User: The target is a cold-shock protein from an unclassified Streptomyces.

Target sequence: MAKQTGTVTSFDDKGSGYITPDDGGAQVFVHFSAVTATGFKTLEAGDRVSYDLHTGSKGPSAANVVKI

Starting nanobody, numbered sequentially along the chain: DVQLVESGGGLVQAGGSLRVSCAASGRTSSLKAVGWFRQAPGKEREFVAAIHLRYEETYYADSVKGRFTISRDSAKNTVYLQMNSLKPEDTAVYYCAAAIRVKYGGTDSDSDYDYWGQGTQVTVSS

Backbone model:
Amino acid sequence: MAKQTGTVTSFDDKGSGYITPDDGGAQVFVHFSAVTATGFKTLEAGDRVSYDLHTGSKGPSAANVVKI
Amino acid sequence: DVQLVESGGGLVQAGGSLRVSCAASGRTSSLKAVGWFRQAPGKEREFVAAIHLRYEETYYADSVKGRFTISRDSAKNTVYLQMNSLKPEDTAVYYCAAAIRVKYGGTDSDSDYDYWGQGTQVTVSS
């Protein structure tokens, strides 16, 4: 899988949100459990991230999400 | 305002167990995370453990992994630190701390937390 980059557009207090890809693709779902961190696995709107893109029956989702 | 009060400290033999508690009062609905820190005499205060209050995701310093467990009761106003297999080097004043905002990767710095308790002494004898 190729790494992608993007910007978090939303991240709610239940730990779910969306990423807008830098390449202009459809928004990508992110759950806090996919976030890699040494501490809190939370994101904020505006955060820059790298991630692996997975596409399934419910649309694109992110794995191995790291704030950059 | 939030007030934090630690309790449960004391003297325990090496290899023993102890549970310390952090009771929060005041505007506790604003809290997003609770952490435990400790400070031994002549040492800098160090991170021990933290819990995200909504996700209930837990984080531990390497020195306590497998021995300590942070948890939260169903009342949501008290956080516990269960300390097992205690060693003399665990001797310290244990402080609880609480944060109204969490950010990516933030758990282990004093500046990540907004409110602090007065501390409870834990002494582990050989």
């Amino acid at each position: 899988m190729a790494k992608q980059t993007g910007t978090v557009t939303s991240f709610d207090d239940k730990g779910s949100g969306y990423i807008t890809p830098d390449d202009g693709g459809a928004q990508v779902f992110v759950h806090f459990s996919a976030v890699t961190a040494t501490g809190f696995k939370t994101l904020e709107a505006g955060d820059r991230v790298s991630y692996d893109l997975h596409t399934g029956s419910k649309g694109p989702s992110a794995a191995n999400v790291v704030k950059i | 305002d939030v007030q934090l009060v630690e309790s449960g400290g004391g003297l325990v033999q090496a290899g023993g167990s102890l549970r310390v508690s952090c009771a929060a009062s005041g505007r506790t609905s604003s809290l997003k995370a609770v952490g435990w820190f400790r400070q031994a005499p002549g040492k800098e205060r160090e991170f021990v453990a933290a819990i995200h209050l909504r996700y209930e995701e837990t984080y531990y310093a390497d020195s306590v992994k497998g021995r300590f467990t942070i948890s939260r009761d169903s009342a949501k106003n008290t956080v516990y630190l269960q300390m097992n297999s205690l060693k003399p080097e665990d001797t310290a004043v244990y402080y609880c701390a609480a944060a109204i905002r969490v950010k990516y990767g933030g758990t282990d710095s004093d500046s990540d937390y907004d409110y602090w308790g007065q501390g409870t002494q834990v002494t582990v004898s050989s």

Advisor: All structures and binding outcomes discussed here come from a predictive model rather than from measurement.

User: What does A33G/R54K/V102I/G105E do to the nanobody?

Advisor: This variant is far inferior to the starting design by the score. Originally, binder Ala33 and Val102 rest against target Phe40, with Val102 also meeting Thr42. Binder Arg54 forms a salt bridge with target Asp13, and Gly105 makes a backbone hydrogen bond with target Phe40. The variant has no reliable docked arrangement, so its contacts cannot show which mutation is responsible.

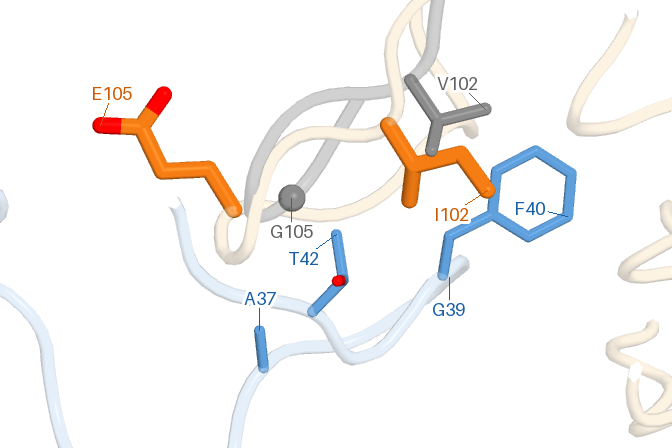
V102I and G105E near target Ala37, Gly39, Phe40 and Thr42, with old side chains gray, new ones orange and target residues blue. Each close-up shows one of several predicted models, with close polar atoms joined by dashes; only those that persist from model to model count as bonds in the text.

User: And G105E alone?

Advisor: It is predicted to weaken binding greatly, and the model cannot place the binder with confidence. Gly105, in CDR3, lies close enough to target Phe40 for their backbones to bond. Glutamate probably crowds that approach or disfavors a loop shape available to glycine. This mutation could by itself account for the previous result.

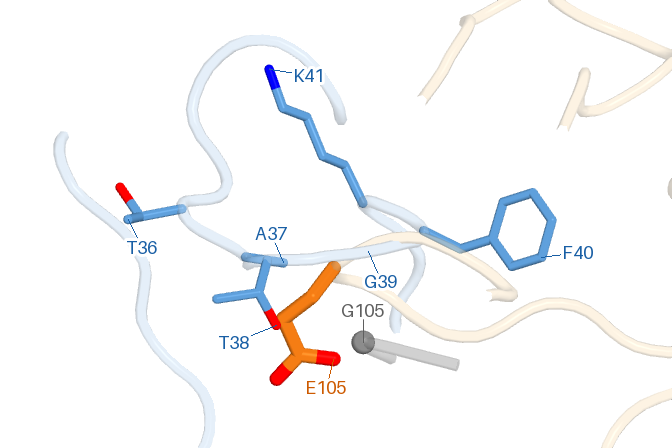
G105E, overlaid on the earlier pose, beside target Thr36 through Lys41.

User: How does Y59R/K103T/G105R/G106A fare?

Advisor: The modelled interaction gets much weaker. In the starting design, binder Tyr59 lies against target Gly39 and Phe40 and hydrogen-bonds to the Lys41 backbone, while binder Lys103 and Gly106 only graze the target. No dependable pose remains. Replacing Gly105 is again a suspect, although the other mutations may contribute.

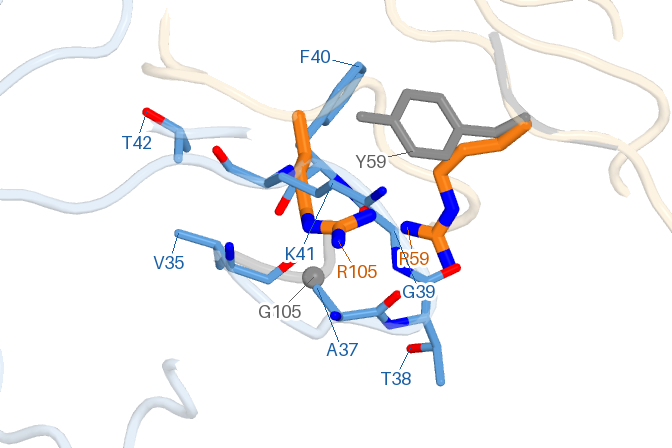
G105R and Y59R, overlaid on the earlier pose, near target Gly39, Phe40 and Lys41.

User: What about R54V/Y55N/E57W/G106F?

Advisor: That is a far poorer predicted binder, with an uncertain placement. It removes the charges that pair binder Arg54 with target Asp13 and binder Glu57 with target Lys41. It also takes away the Tyr55 ring covering target Lys14, Gly15 and Phe32, and adds bulk at binder position 106 beside target Phe40. These effects cannot be separated.

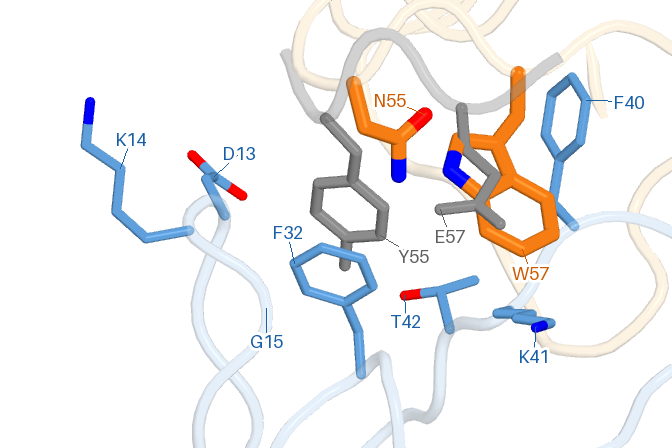
Y55N and E57W near target Lys14, Gly15, Phe32 and Lys41.

User: What happens with K103L?

Advisor: K103L is computed to be highly unfavorable. Binder Lys103 only brushes target Phe40 and Thr42, yet leucine leaves no convincing pose, so the contacts do not explain the loss. Perhaps this CDR3 position needs a long, positively charged side chain.

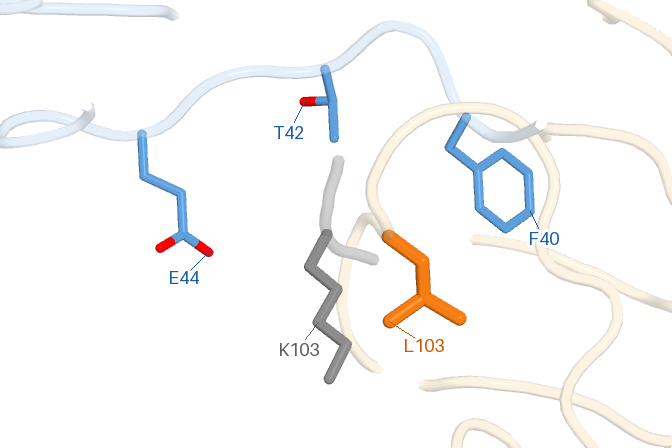
K103L, overlaid on the earlier pose, with target Phe40, Thr42 and Glu44.

User: How does R54I/Y55W/Y59N/T107E compare?

Advisor: It is inferior by the score. Isoleucine cannot keep binder Arg54's salt bridge to target Asp13, and tryptophan enlarges the ring beside target Phe32. Binder Tyr59 and Thr107, both resting on target Gly39 and Phe40, become a smaller amide and an acid. Without a trustworthy pose, the cause stays open.

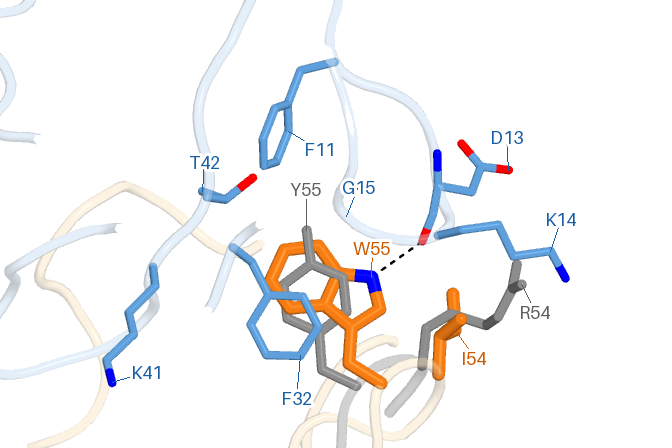
Y55W and R54I near target Asp13, Lys14, Gly15 and Phe32.

User: What is the effect of T107G?

Advisor: T107G is predicted to strengthen binding, so this variant becomes the parent sequence. Binder Thr107 sits against target Gly39 and Phe40, whereas glycine hardly reaches Phe40. However, neighboring Gly106 gains a backbone hydrogen bond with that phenylalanine. Removing the side chain seems to let CDR3 settle closer, trading some packing for backbone pairing.

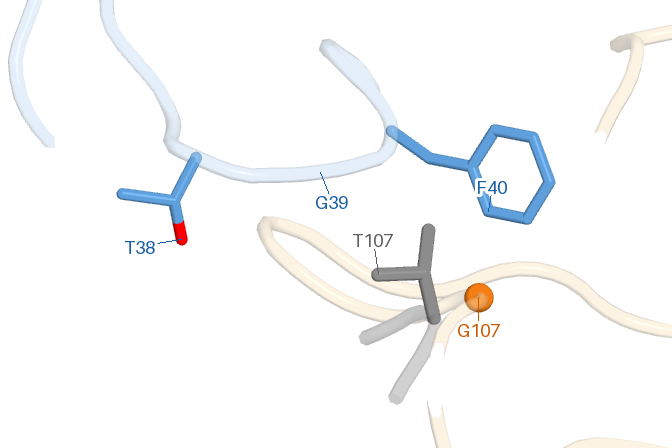
T107G beside target Thr38, Gly39 and Phe40.

User: And Y104K on that parent sequence?

Advisor: Predicted binding weakens sharply, and the docking becomes unreliable. Binder Tyr104 nestles among target Val35, Thr36, Ala37 and Lys67, hydrogen-bonding to the backbones of Thr36 and Lys67. Lysine lacks the broad ring and brings a positive charge toward target Lys67, so it probably suits this site poorly.

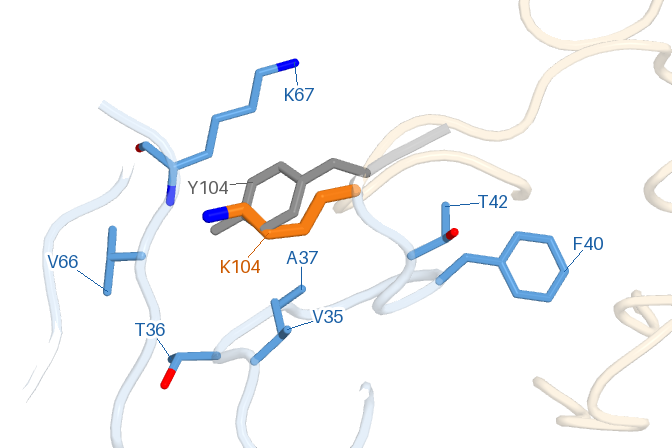
Y104K among target Val35, Thr36, Ala37, Val66 and Lys67.

User: What comes of H52V/R54P/E57D/G105Y?

Advisor: This variant scores as far inferior to the parent sequence and has no credible pose. It alters binder His52, which leans on target Phe40, and both salt-bridging residues, Arg54 and Glu57. Proline also constrains the CDR2 backbone. A large ring replacing Gly105 plausibly obstructs backbone pairing with target Phe40, though its effect is not isolated.

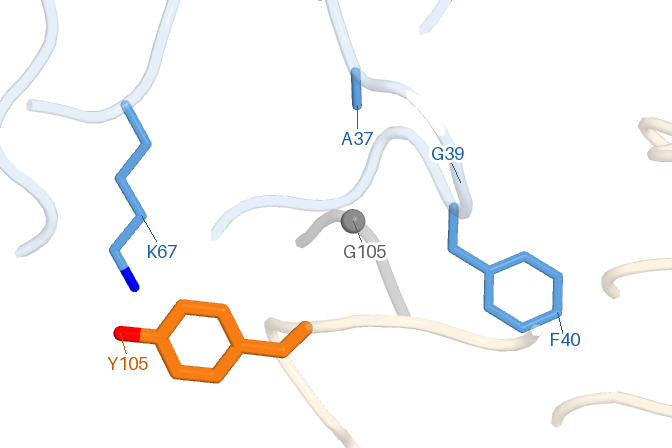
G105Y, overlaid on the earlier pose, near target Ala37, Gly39, Phe40 and Lys67.

User: How about A33M/H52I/Y104Q/G106F?

Advisor: The combination is computed to be very unfavorable, with no settled binding position. In the parent sequence, binder Ala33, His52 and Gly106 all contact target Phe40, so methionine and phenylalanine may overfill that space. Glutamine also gives up the Tyr104 ring beside target Val35 and Ala37. Either problem could matter.

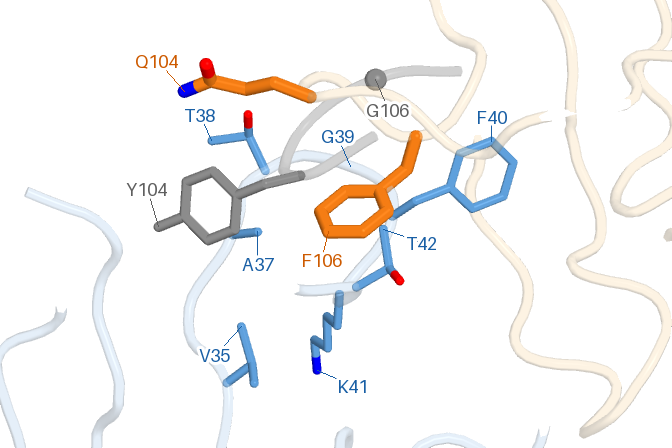
Y104Q and G106F, overlaid on the earlier pose, near target Val35, Ala37 and Phe40.

User: What does I51V do?

Advisor: The score is essentially unchanged, and the parent sequence keeps Ile51. Either residue at this CDR2 position makes only glancing contact with target Phe40, so trimming a methyl group apparently matters little.

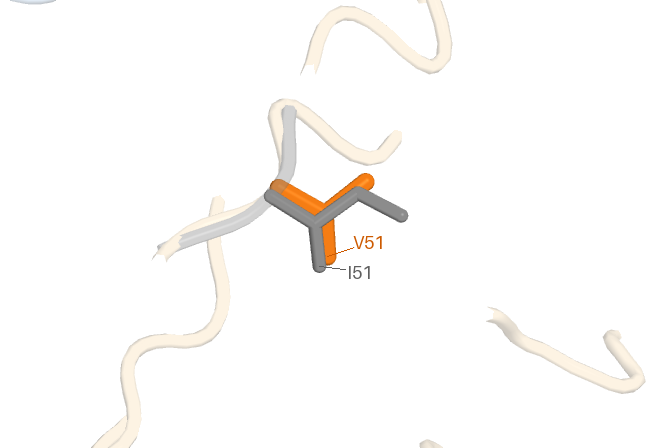
I51V, with no target residue near enough to be drawn.

User: And R54S/I100L/G107D/Y113W?

Advisor: It is a much poorer predicted binder, and its pose is unresolved. Serine removes binder Arg54's salt bridge to target Asp13. Binder Gly107 and Tyr113 only skim target Phe40, and Ile100 has no lasting contact. Aspartate at 107 might undo the close approach that glycine allows, but no single cause is established.

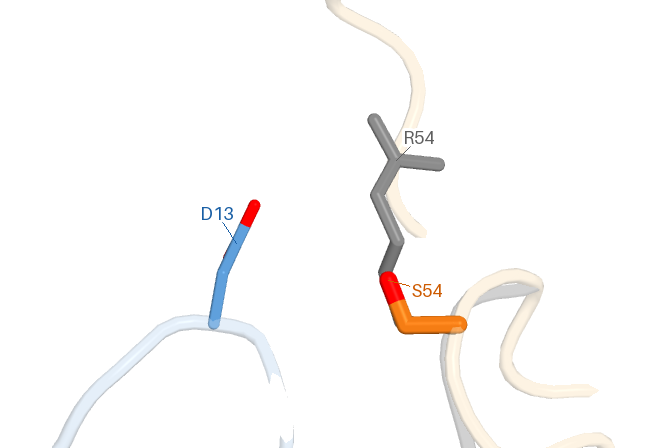
R54S, overlaid on the earlier pose, with target Asp13.

User: What is the outcome of D108R?

Advisor: The modelled interaction gets stronger, and D108R joins T107G in the parent sequence. Binder Asp108 has no stable contact with the target, while arginine hydrogen-bonds to the backbone of target Thr38. Its length and hydrogen-bond donors probably let it reach a carbonyl that aspartate cannot use. The gain comes despite losing a hydrogen bond between binder Tyr55 and target Thr42.

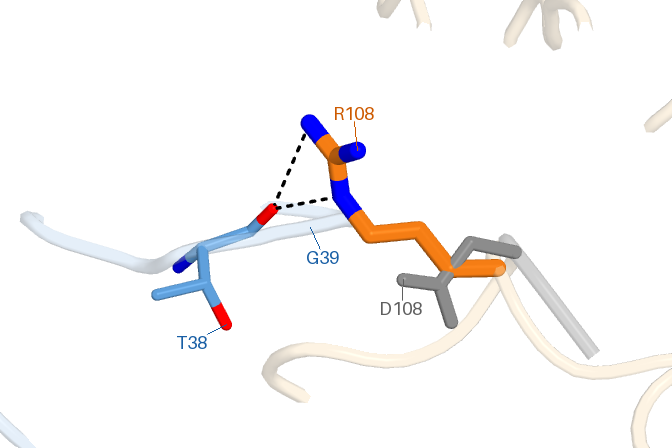
D108R beside target Thr38 and Gly39.

User: What about H52N/Y55I/E57D/V102I?

Advisor: This variant is superior by the score, and all four mutations are carried forward. Binder Asn52 keeps histidine's contact with target Phe40, and Ile102 keeps valine's with Phe40 and Thr42. Binder Ile55 still meets target Lys14 and Phe32 but no longer Gly15. Binder Asp57 stays against target Phe32 while losing the salt bridge to Lys41.

The contacts do not explain the gain, though a snugger fit is possible. V102I and E57D also appear in earlier, inferior variants, each time alongside a replacement of Gly105, which may have masked their effects.

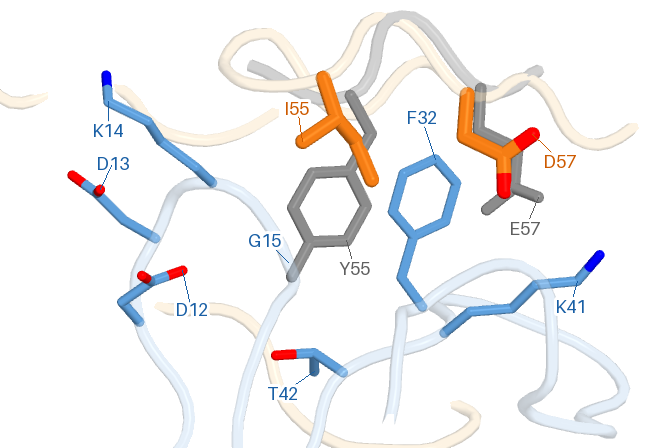
Y55I and E57D near target Lys14, Gly15, Phe32 and Lys41.

User: How does I55R/I100L/I102V/R108D turn out?

Advisor: It is predicted to weaken binding substantially. Binder Arg55 retains the contacts with target Lys14 and Phe32 and adds a hydrogen bond to the Lys41 backbone. Binder Val102 touches the same residues as isoleucine, and position 100 stays off the interface. Returning to Asp108 loses the hydrogen bond and packing with target Thr38. That probably contributes, as might placing arginine's charge between two target lysines.

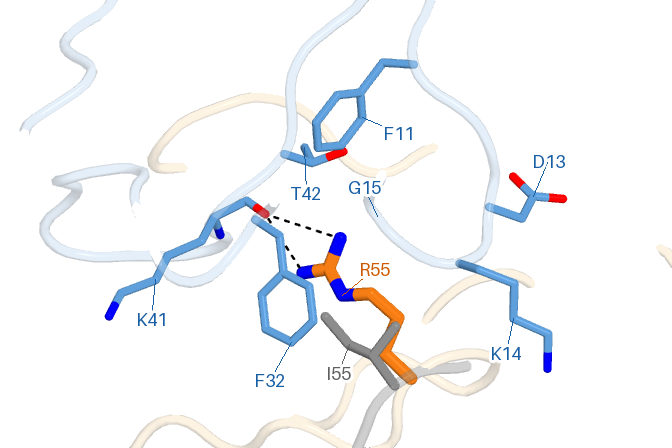
I55R near target Lys14, Phe32 and Lys41.

User: And I55L/Y59G/I102L/G106A?

Advisor: These mutations together are computed to be unfavorable. Binder Leu55 adds contact with target Gly15, and Ala106 preserves the backbone bond with target Phe40. But glycine at 59 loses tyrosine's contacts with target Gly39, Phe40 and Lys41. Binder Leu102 no longer reaches target Thr42, and binder Asn52 slips off Phe40. The thinner packing around this phenylalanine is a likely cause.

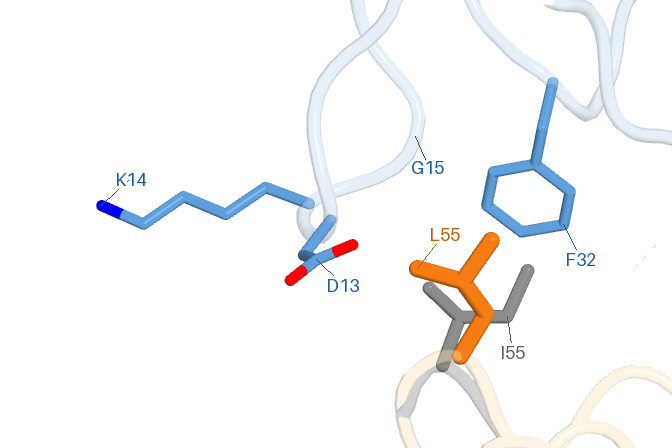
I55L beside target Asp13, Lys14, Gly15 and Phe32.

User: What does A99I change?

Advisor: It gives a poorer predicted binder. Binder Ala99, at the start of CDR3, has no persistent target contact, whereas isoleucine presses against target Phe40. The extra contact does not pay off, perhaps because a branched side chain crowds a space that is already well fitted.

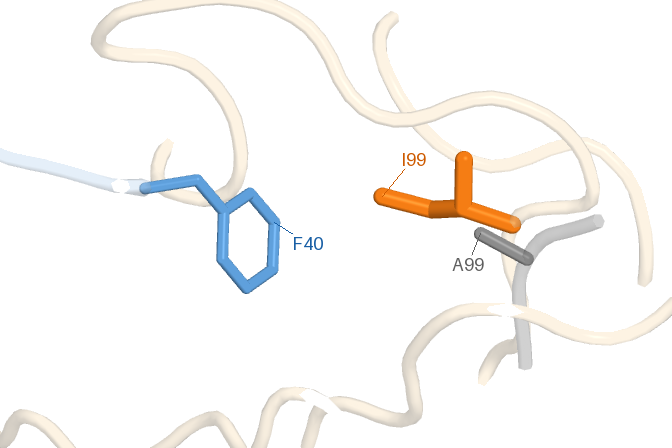
A99I next to target Phe40.

User: How does A33G/T58A/R101Y/K103R do?

Advisor: The modelled interaction strengthens, and this variant replaces the parent sequence. Binder Arg101 has no consistent contact, but Tyr101 lies against target Glu44 and hydrogen-bonds to it. Binder Tyr59 also gains contact with target Thr38. Binder Gly33 eases away from target Phe40, position 58 remains off the interface, and Arg103 keeps lysine's charge and light contact with target Phe40 and Thr42. Tyr101 is a plausible contributor, but no variant tests it alone.

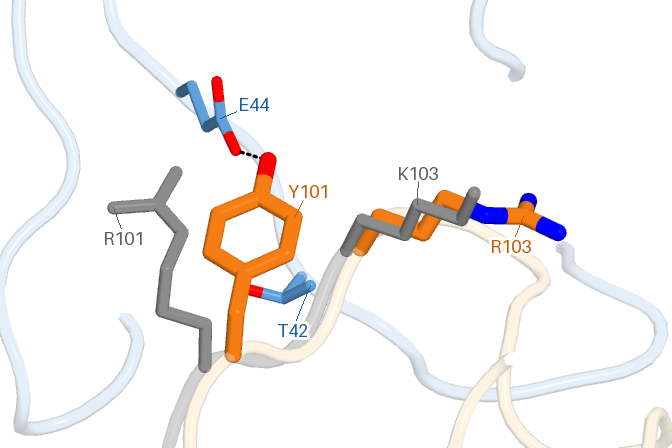
K103R and R101Y near target Thr42 and Glu44.

User: Which design is best overall?

Advisor: That last variant is far superior to the start by the score, and its interface is predicted with confidence. It carries A33G/H52N/Y55I/E57D/T58A/R101Y/V102I/K103R/T107G/D108R.

Final sequence: DVQLVESGGGLVQAGGSLRVSCAASGRTSSLKGVGWFRQAPGKEREFVAAINLRIEDAYYADSVKGRFTISRDSAKNTVYLQMNSLKPEDTAVYYCAAAIYIRYGGGRSDSDYDYWGQGTQVTVSS

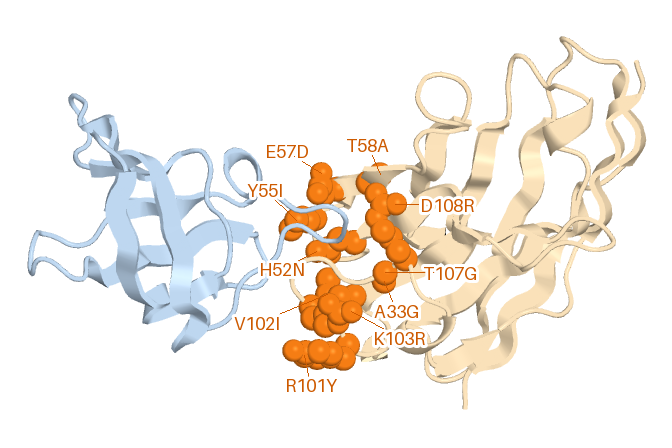
The final complex, with the target pale blue, the binder pale orange and side chains that differ from the start as orange spheres.

User: What does this target want from a binder?

Advisor: The predictions favor a close fit around target Phe40. Binder Ala50, Asn52, Tyr59 and Ile102 surround it, while Gly105 and Gly106 bond to its backbone. Glycine is favored at binder positions 105 and 107, and a small residue at 99. Alanine at 106 can keep the backbone bond, though it appears only in inferior variants.

Around that center, the predictions favor binder Tyr104 in the site formed by target Val35, Thr36, Ala37, Val66 and Lys67. They also favor a long hydrogen-bond donor, Arg108, reaching target Thr38, and apparently a positive side chain at binder position 103. Tyr101 at target Glu44, and Ile55 and Asp57 against target Phe32, belong to the best design but are supported only in combination. Every variant replacing binder Arg54 is inferior, though none changes it alone and its salt bridge is not among the final contacts.

For predicted binding, avoid a large side chain at binder position 105, losing the tyrosine at 104 or probably at 59, leucine at 103, and extra bulk at 99. Around target Phe40, room for the backbones to pair appears to matter more than added side-chain contact.